# Fitting a nanobody to UPF0235 protein AEB_P2312

An isoleucine on a helix offers a hydrophobic foothold in an otherwise loop-rich site on the target, UPF0235 protein AEB_P2312 from Sphingomonadales.

Target: MARRRIPMPSAIEIRALADREGRLVLRATPNASADAILLPSQAGGLELLVRTTATAEGGKANEAILRLLAHALGQPVSSIQIVRGETGRTKVVRIGQPRG

Starting nanobody: EVQLVESGGGVVQPGGSLRLSCAASGFTFGKYVMYWYRQAAGIERELIAAINQYGNEAYVDSVKGRFTISRDNSENTMYLQMNSLRAEDTGLYYCARRTGNRGRPSPSFESYFSWGQGTLVTVSS

Folding the sequences together gives this model.
């Protein structure tokens, strides 16, 4: 679902970065000037870039990241869980298993 | 230089099938997520399917169960098998590879990708 100004990646573009178990690697940037999801900076990369205005403190960035990702995927936030890297900038999230 | 060449488009009746191919050259094909987009008249290009380096497939809801994306890395070719075609599937079909954006938004969507010339699919009775 593209937007006219600065398009957010579609859910399909994001899901294409996940492995066969529905795990997605992301690189988080807290304290950003705006929320954004960007496809990987390297053309062959698989790390989704996620920027949030939320601070890195007290899990706030994690909550914002999950909410932003849930919106982009059209999934409930409860269906997405950080499975690795809760305290680091590189995180692995499980985005659910729509099929297979 | 990156080159993507689509083929396999044509005119079919509703309910029919087509198989599209995307021949790629100028890059290490097996290292890239590959995409199929389509464009109906008067509409922005729409992503319909993607396949990553591991062979994981993703589809928009409107084509799930009818379209199958696949790749053959030994032949540098991606495919789109389209079954149960409908009039709303009519459009120009593009394969695409990302060009890299260094983590910054681009002024235009199209600049994120390298594109082929497209292959026309027409579904009409």
């Amino acid at each position: 679902m593209a937007r006219r100004r600065i398009p957010m990646p579609s859910a399909i573009e994001i899901r294409a970065l996940a492995d066969r178990e529905g795990r997605l690697v992301l690189r988080a940037t807290p304290n950003a000037s705006a929320d954004a999801i960007l496809l990987p900076s390297q053309a062959g990369g698989l790390e989704l870039l996620v920027r949030t205005t939320a601070t890195a403190e007290g899990g706030k960035a994690n909550e914002a990241i999950l909410r932003l990702l849930a919106h982009a995927l059209g999934q409930p936030v409860s269906s997405i869980q950080i499975v690795r890297g809760e305290t680091g900038r590189t995180k692995v999230v499980r985005i659910g298993q729509p099929r297979g | 230089e990156v080159q993507l060449v689509e083929s396999g488009g044509g005119v079919v009746q509703p309910g029919g099938s087509l198989r599209l191919s995307c021949a790629a050259s100028g890059f290490t094909f097996g290292k890239y997520v590959m995409y199929w987009y389509r464009q109906a008249a008067g509409i922005e290009r729409e992503l319909i399917a993607a396949i990553n380096q591991y062979g994981n497939e993703a589809y928009v809801d409107s084509v799930k169960g009818r379209f199958t994306i696949s790749r053959d890395n030994s032949e540098n070719t991606m495919y789109l098998q389209m079954n149960s075609l409908r009039a709303e599937d009519t459009g120009l079909y593009y394969c695409a590879r990302r060009t890299g954006n260094r983590g910054r938004p681009s002024p235009s969507f199209e600049s994120y990708f390298s594109w082929g010339q497209g292959t026309l699919v027409t579904v009409s009775s």

All structures and binding effects here come from computation, not measurement. Each trial alters the parent, meaning the best nanobody so far. Numbering is sequential along each chain.

## Trial 1

Problem: Explain briefly how valine in place of Tyr32, with tryptophan in place of Thr99, changes binding.

Solution: Predicted binding stays about the same, so the parent is kept. Valine in CDR1 retains tyrosine's packing against target Ala43 but loses Gly44, while the bulky tryptophan only grazes target Ser41 and Ala43.

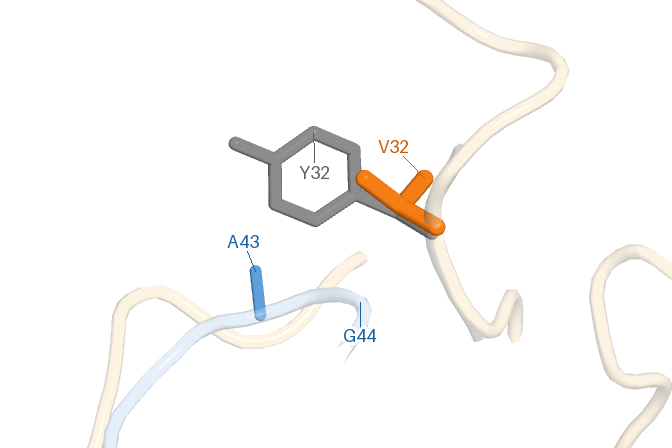
Valine (orange) in place of Tyr32 (gray), with target Ala43 and Gly44 (blue). In every panel, a dashed line is a polar contact in that particular model; the text follows the consensus of the predictions, so the two can differ.

## Trial 2

Problem: Which way does affinity move with aspartate in place of Gly55?

Solution: Sharply upward in the prediction, and this becomes the parent. Glycine has no lasting contact, whereas aspartate brushes target Arg20, and its CDR2 neighbor Tyr54 gains packing against target Asp19. Charge attraction or a steadier loop may contribute.

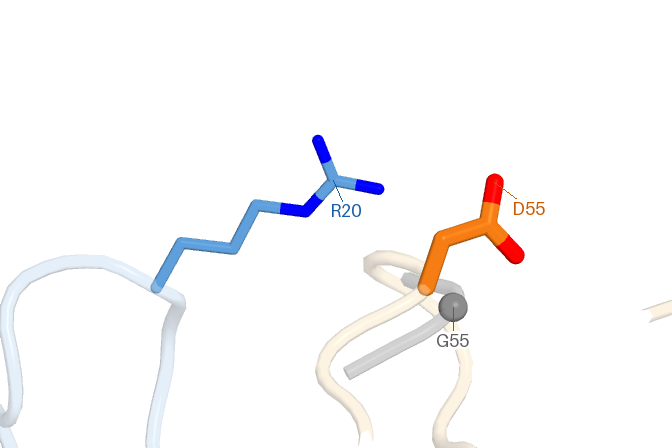
Aspartate in place of Gly55, with target Arg20.

## Trial 3

Problem: Determine whether tyrosine in place of Asn101 retains, exceeds or falls short of the parent's binding.

Solution: It is predicted to fall short. Tyrosine preserves the hydrogen bonds to the target backbone at Leu39 and Ser41 and adds packing against Pro40 and Ser41. However, binder Asn56 leaves target Asp19, and binder Arg98 loses its bond to target Gly45, perhaps outweighing that gain.

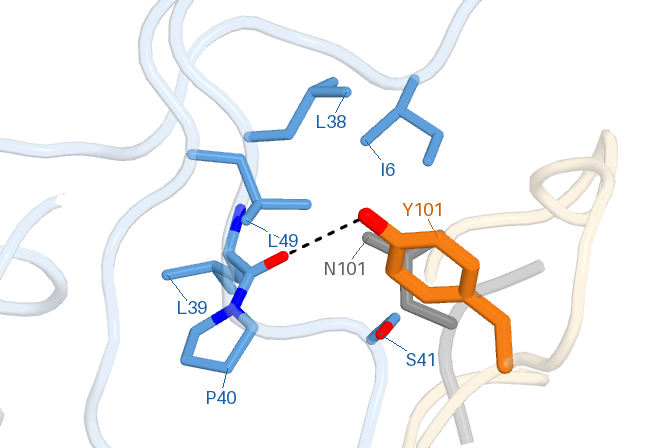
Tyrosine in place of Asn101, with target Leu39, Pro40 and Ser41.

## Trial 4

Problem: Isoleucine in place of Thr99: good idea or bad for binding?

Solution: Bad; modelled binding drops. Either side chain only skims target Ala43, but binder Arg98 loses hydrogen bonds to the backbone of target Ala43 and Gly45, suggesting an indirect cost.

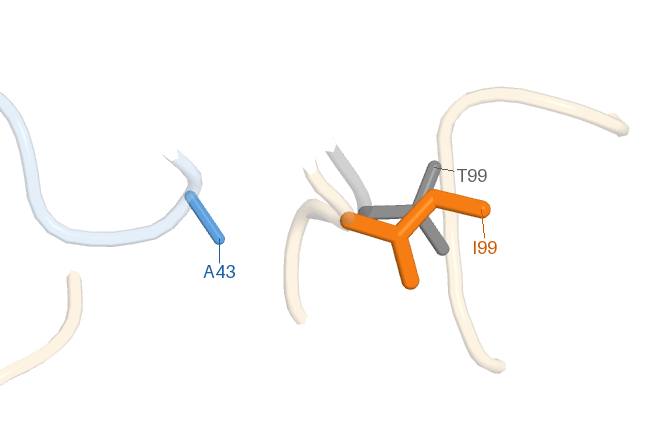
Isoleucine in place of Thr99, with target Ala43.

## Trial 5

Problem: Explain briefly how valine in place of Ala58 changes binding.

Solution: It boosts predicted binding and is carried forward. Alanine rests against target Ala16, while valine also reaches Ile12 and Arg15. Its small hydrophobic branch probably fills space along the helix.

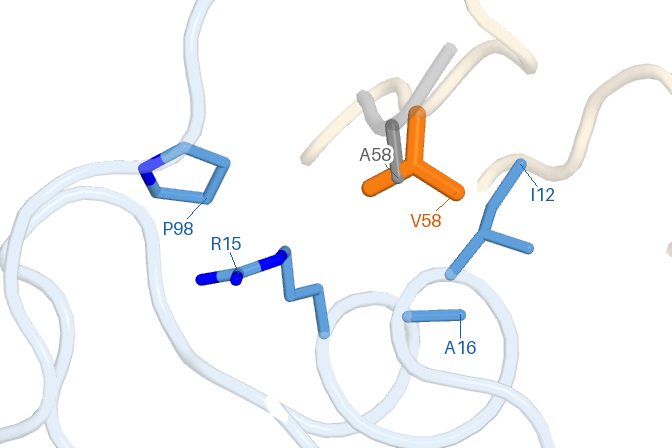
Valine in place of Ala58, with target Ile12, Arg15 and Ala16.

## Trial 6

Problem: Which way does affinity move with isoleucine in place of both Asn52 and Arg97?

Solution: Steeply downward in the prediction. In the parent, Asn52 hydrogen-bonds to the backbone of target Ala16 and Ala18, while Arg97 hardly meets target Ala43. Isoleucine's side chain cannot form such bonds, but the variant cannot be placed reliably, and neither substitution is tested alone.

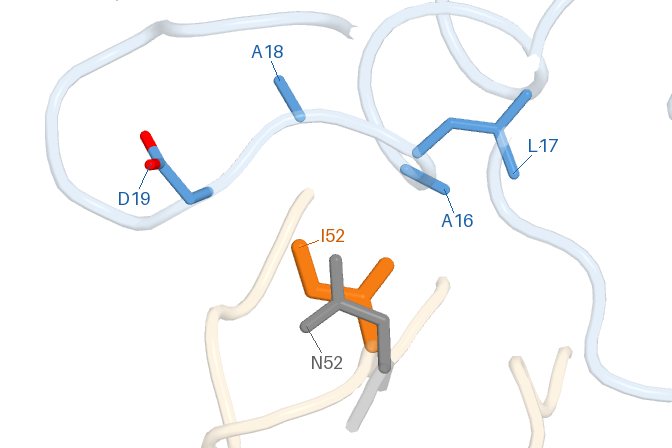
Isoleucine in place of Asn52, with target Ala16 and Ala18.

## Trial 7

Problem: Determine whether tryptophan in place of Pro107 retains, exceeds or falls short of the parent's binding.

Solution: It roughly retains the computed binding, and the parent stays. Proline has no stable contact, and tryptophan merely brushes the target from Arg4 to Pro7, apparently too lightly to matter.

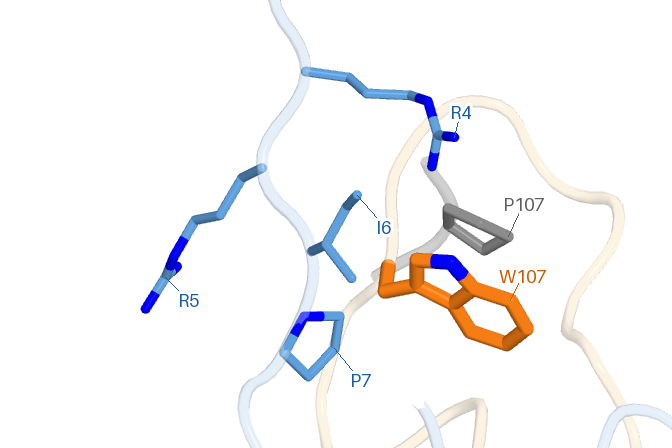
Tryptophan in place of Pro107, with target Arg4 through Pro7.

## Trial 8

Problem: Phenylalanine in place of Val58, with glutamate in place of Ser106: good idea or bad?

Solution: Bad; predicted binding drops heavily. Phenylalanine meets the same helix residues as valine, and glutamate grazes target Arg5. Binder Asn52 and Gln53 lose their respective bonds to target Ala18 and Gly44. The ring may crowd the interface, though glutamate could share the blame.

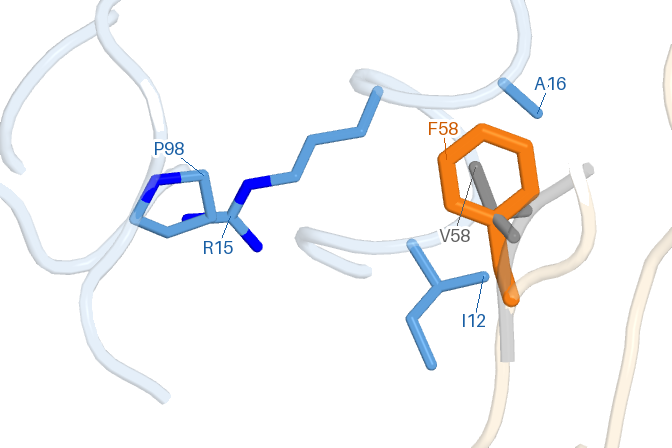
Phenylalanine in place of Val58, with target Ile12, Arg15 and Ala16.

## Trial 9

Problem: Explain briefly how leucine in place of Val33, with alanine in place of Pro107, changes binding.

Solution: The pair severely erodes modelled binding. Leucine presses on target Ala16, which valine only skims, and binder Tyr54 loses its packing against target Ala18. Position 107 has no settled contact either way. Crowding and a looser CDR3 are both possible causes.

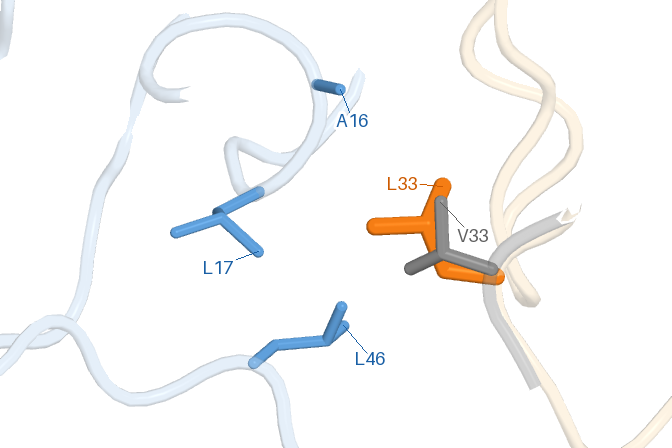
Leucine in place of Val33, with target Ala16, Leu17 and Leu46.

## Trial 10

Problem: Which way does affinity move with lysine in place of Arg102?

Solution: Predicted affinity stays about level, and the parent is kept. Lysine preserves the charge but loses a backbone-to-backbone hydrogen bond with target Ser41, suggesting that this bond is dispensable.

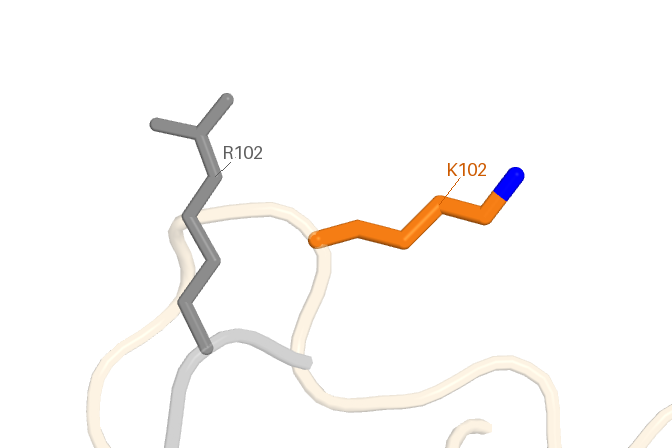
Lysine in place of Arg102, with the parent overlaid on the new pose and no target residue close enough to draw.

## Trial 11

Problem: Determine whether leucine in place of Gly103, with tyrosine in place of Phe109, retains, exceeds or falls short of the parent's binding.

Solution: The pair is predicted to exceed it, and both substitutions are carried forward. Tyrosine hydrogen-bonds to target Glu13, which phenylalanine only brushes. Leucine gives up glycine's faint contact with target Ser41 and Leu49. The added hydroxyl is a plausible explanation, but its effect is not isolated.

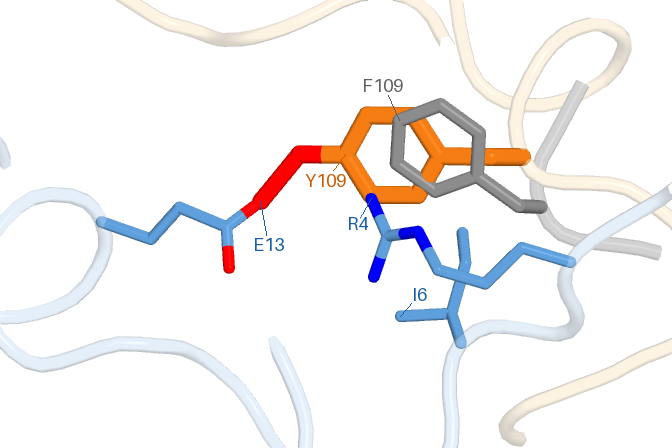
Tyrosine in place of Phe109, with target Arg4, Ile6 and Glu13.

## Trial 12

Problem: Tryptophan in place of Val58, with histidine in place of Leu103: good idea or bad?

Solution: Bad; computed binding plunges. Tryptophan loses valine's contact with target Ile12, the nanobody shifts, and binder Asp55 and Asn56 lose their respective bonds to target Arg20 and Arg15. Position 103 still has no steady contact, so bulk at 58 is the likelier, though unproven, cause.

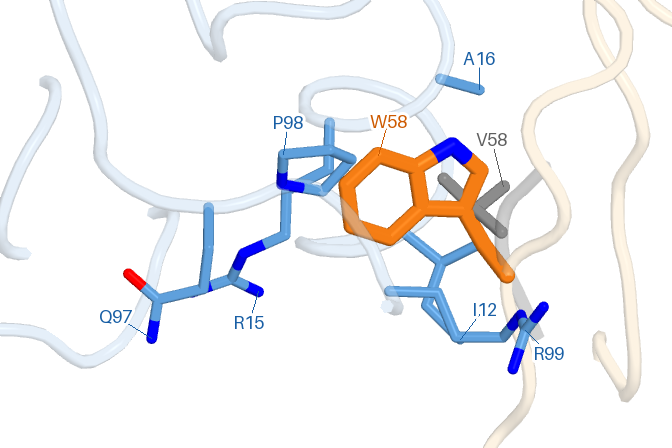
Tryptophan in place of Val58, with target Ile12, Arg15 and Ala16.

## Trial 13

Problem: Explain briefly how threonine in place of Asp55 changes binding.

Solution: It erodes predicted binding. Threonine keeps the backbone hydrogen bond to target Arg20 and even adds another bond, but binder Tyr112 loses its hold on target Leu39 and Pro40. Removing a negative charge beside arginine may also cost something.

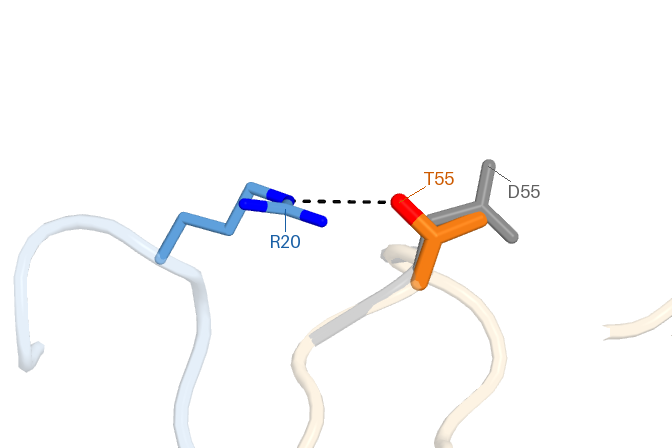
Threonine in place of Asp55, with target Arg20.

## Trial 14

Problem: Which way does affinity move with proline in place of Glu57 and serine in place of Tyr109?

Solution: Downward, as modelled. Serine, presumably too short, loses tyrosine's bond to target Glu13. The pose shifts, and binder Asn56 loses its bond to target Arg15. Position 57 has no lasting contact either way, but proline could distort CDR2.

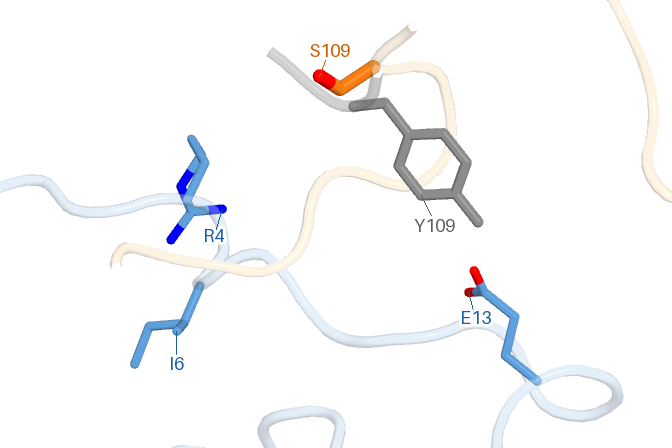
Serine in place of Tyr109, with target Arg4, Ile6 and Glu13.

## Trial 15

Problem: Determine whether asparagine in place of Val58, with serine in place of Tyr109, retains, exceeds or falls short of the parent's binding.

Solution: It falls short in the prediction. Asparagine gains a bond to the backbone of target Arg15 as binder Asn56 loses one, and it gives up valine's packing against target Ala16. Serine again misses target Glu13, so either substitution could be responsible.

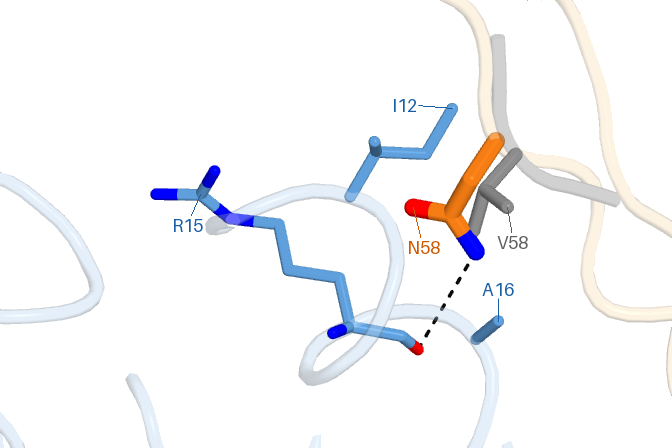
Asparagine in place of Val58, with target Ile12, Arg15 and Ala16.

## Trial 16

Problem: Lysine in place of Tyr54: good idea or bad?

Solution: Bad; expected binding drops. Lysine still lies against target Leu46 but loses the packing on Ala18 and Asp19 and the backbone bond to Arg20. A flexible chain seems a poor replacement for the broad ring.

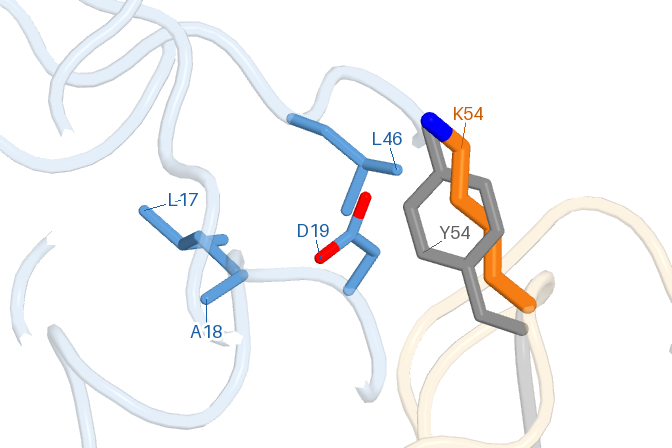
Lysine in place of Tyr54, with target Ala18, Asp19 and Leu46.

## Trial 17

Problem: Explain briefly how tyrosine in place of Val58 changes binding.

Solution: It greatly erodes predicted binding. Tyrosine keeps valine's helix contacts, reaches target Pro98 and bonds to the backbone of target Arg15. Yet the pose shifts, and binder Gln53, Asp55 and Asn56 all lose hydrogen bonds. Tested alone, this substitution supports the inference that rings here displace CDR2.

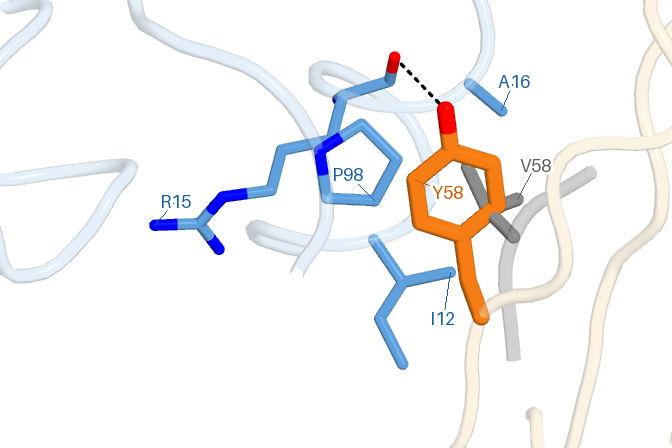
Tyrosine in place of Val58, with target Ile12, Arg15, Ala16 and Pro98.

## What the target wants

The best design carries Asp55, Val58, Leu103 and Tyr109. It is predicted to bind far better than the start, with a confidently modelled interface.

Final nanobody: EVQLVESGGGVVQPGGSLRLSCAASGFTFGKYVMYWYRQAAGIERELIAAINQYDNEVYVDSVKGRFTISRDNSENTMYLQMNSLRAEDTGLYYCARRTGNRLRPSPSYESYFSWGQGTLVTVSS

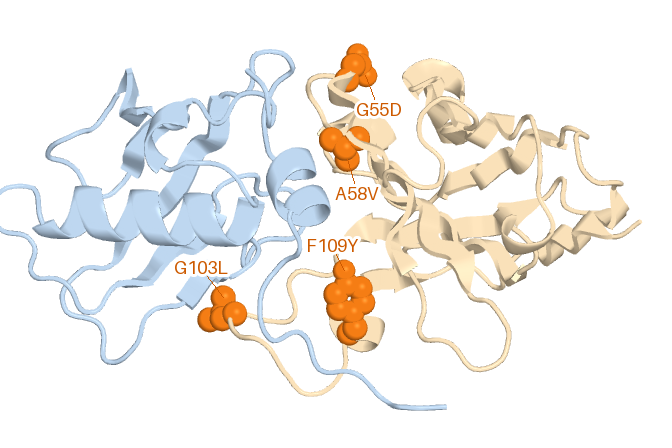
The final complex, with the target pale blue, the binder pale orange and the changed side chains as orange spheres.

The predictions favor a binder whose CDR2 follows the target backbone, with the amides of Asn52, Gln53 and Asn56 supplying hydrogen bonds. They favor a broad ring at binder position 54, aspartate at 55 beside target Arg20, and compact, hydrophobic valine at 58 against the helix. Framework Leu47 and Val60 also cover target Ile12.

In CDR3, binder Arg98 and Tyr112 hold the target loop from Leu39 to Gly45. Tyrosine at binder position 109 reaches target Glu13, although its predicted benefit is seen only together with Leu103.

The predictions argue against aromatic bulk at binder position 58, isoleucine at 99 and tyrosine at 101. Less certainly, they discourage replacing Asn52 or enlarging Val33. Extra local contact tends not to help when hydrogen bonds elsewhere are lost.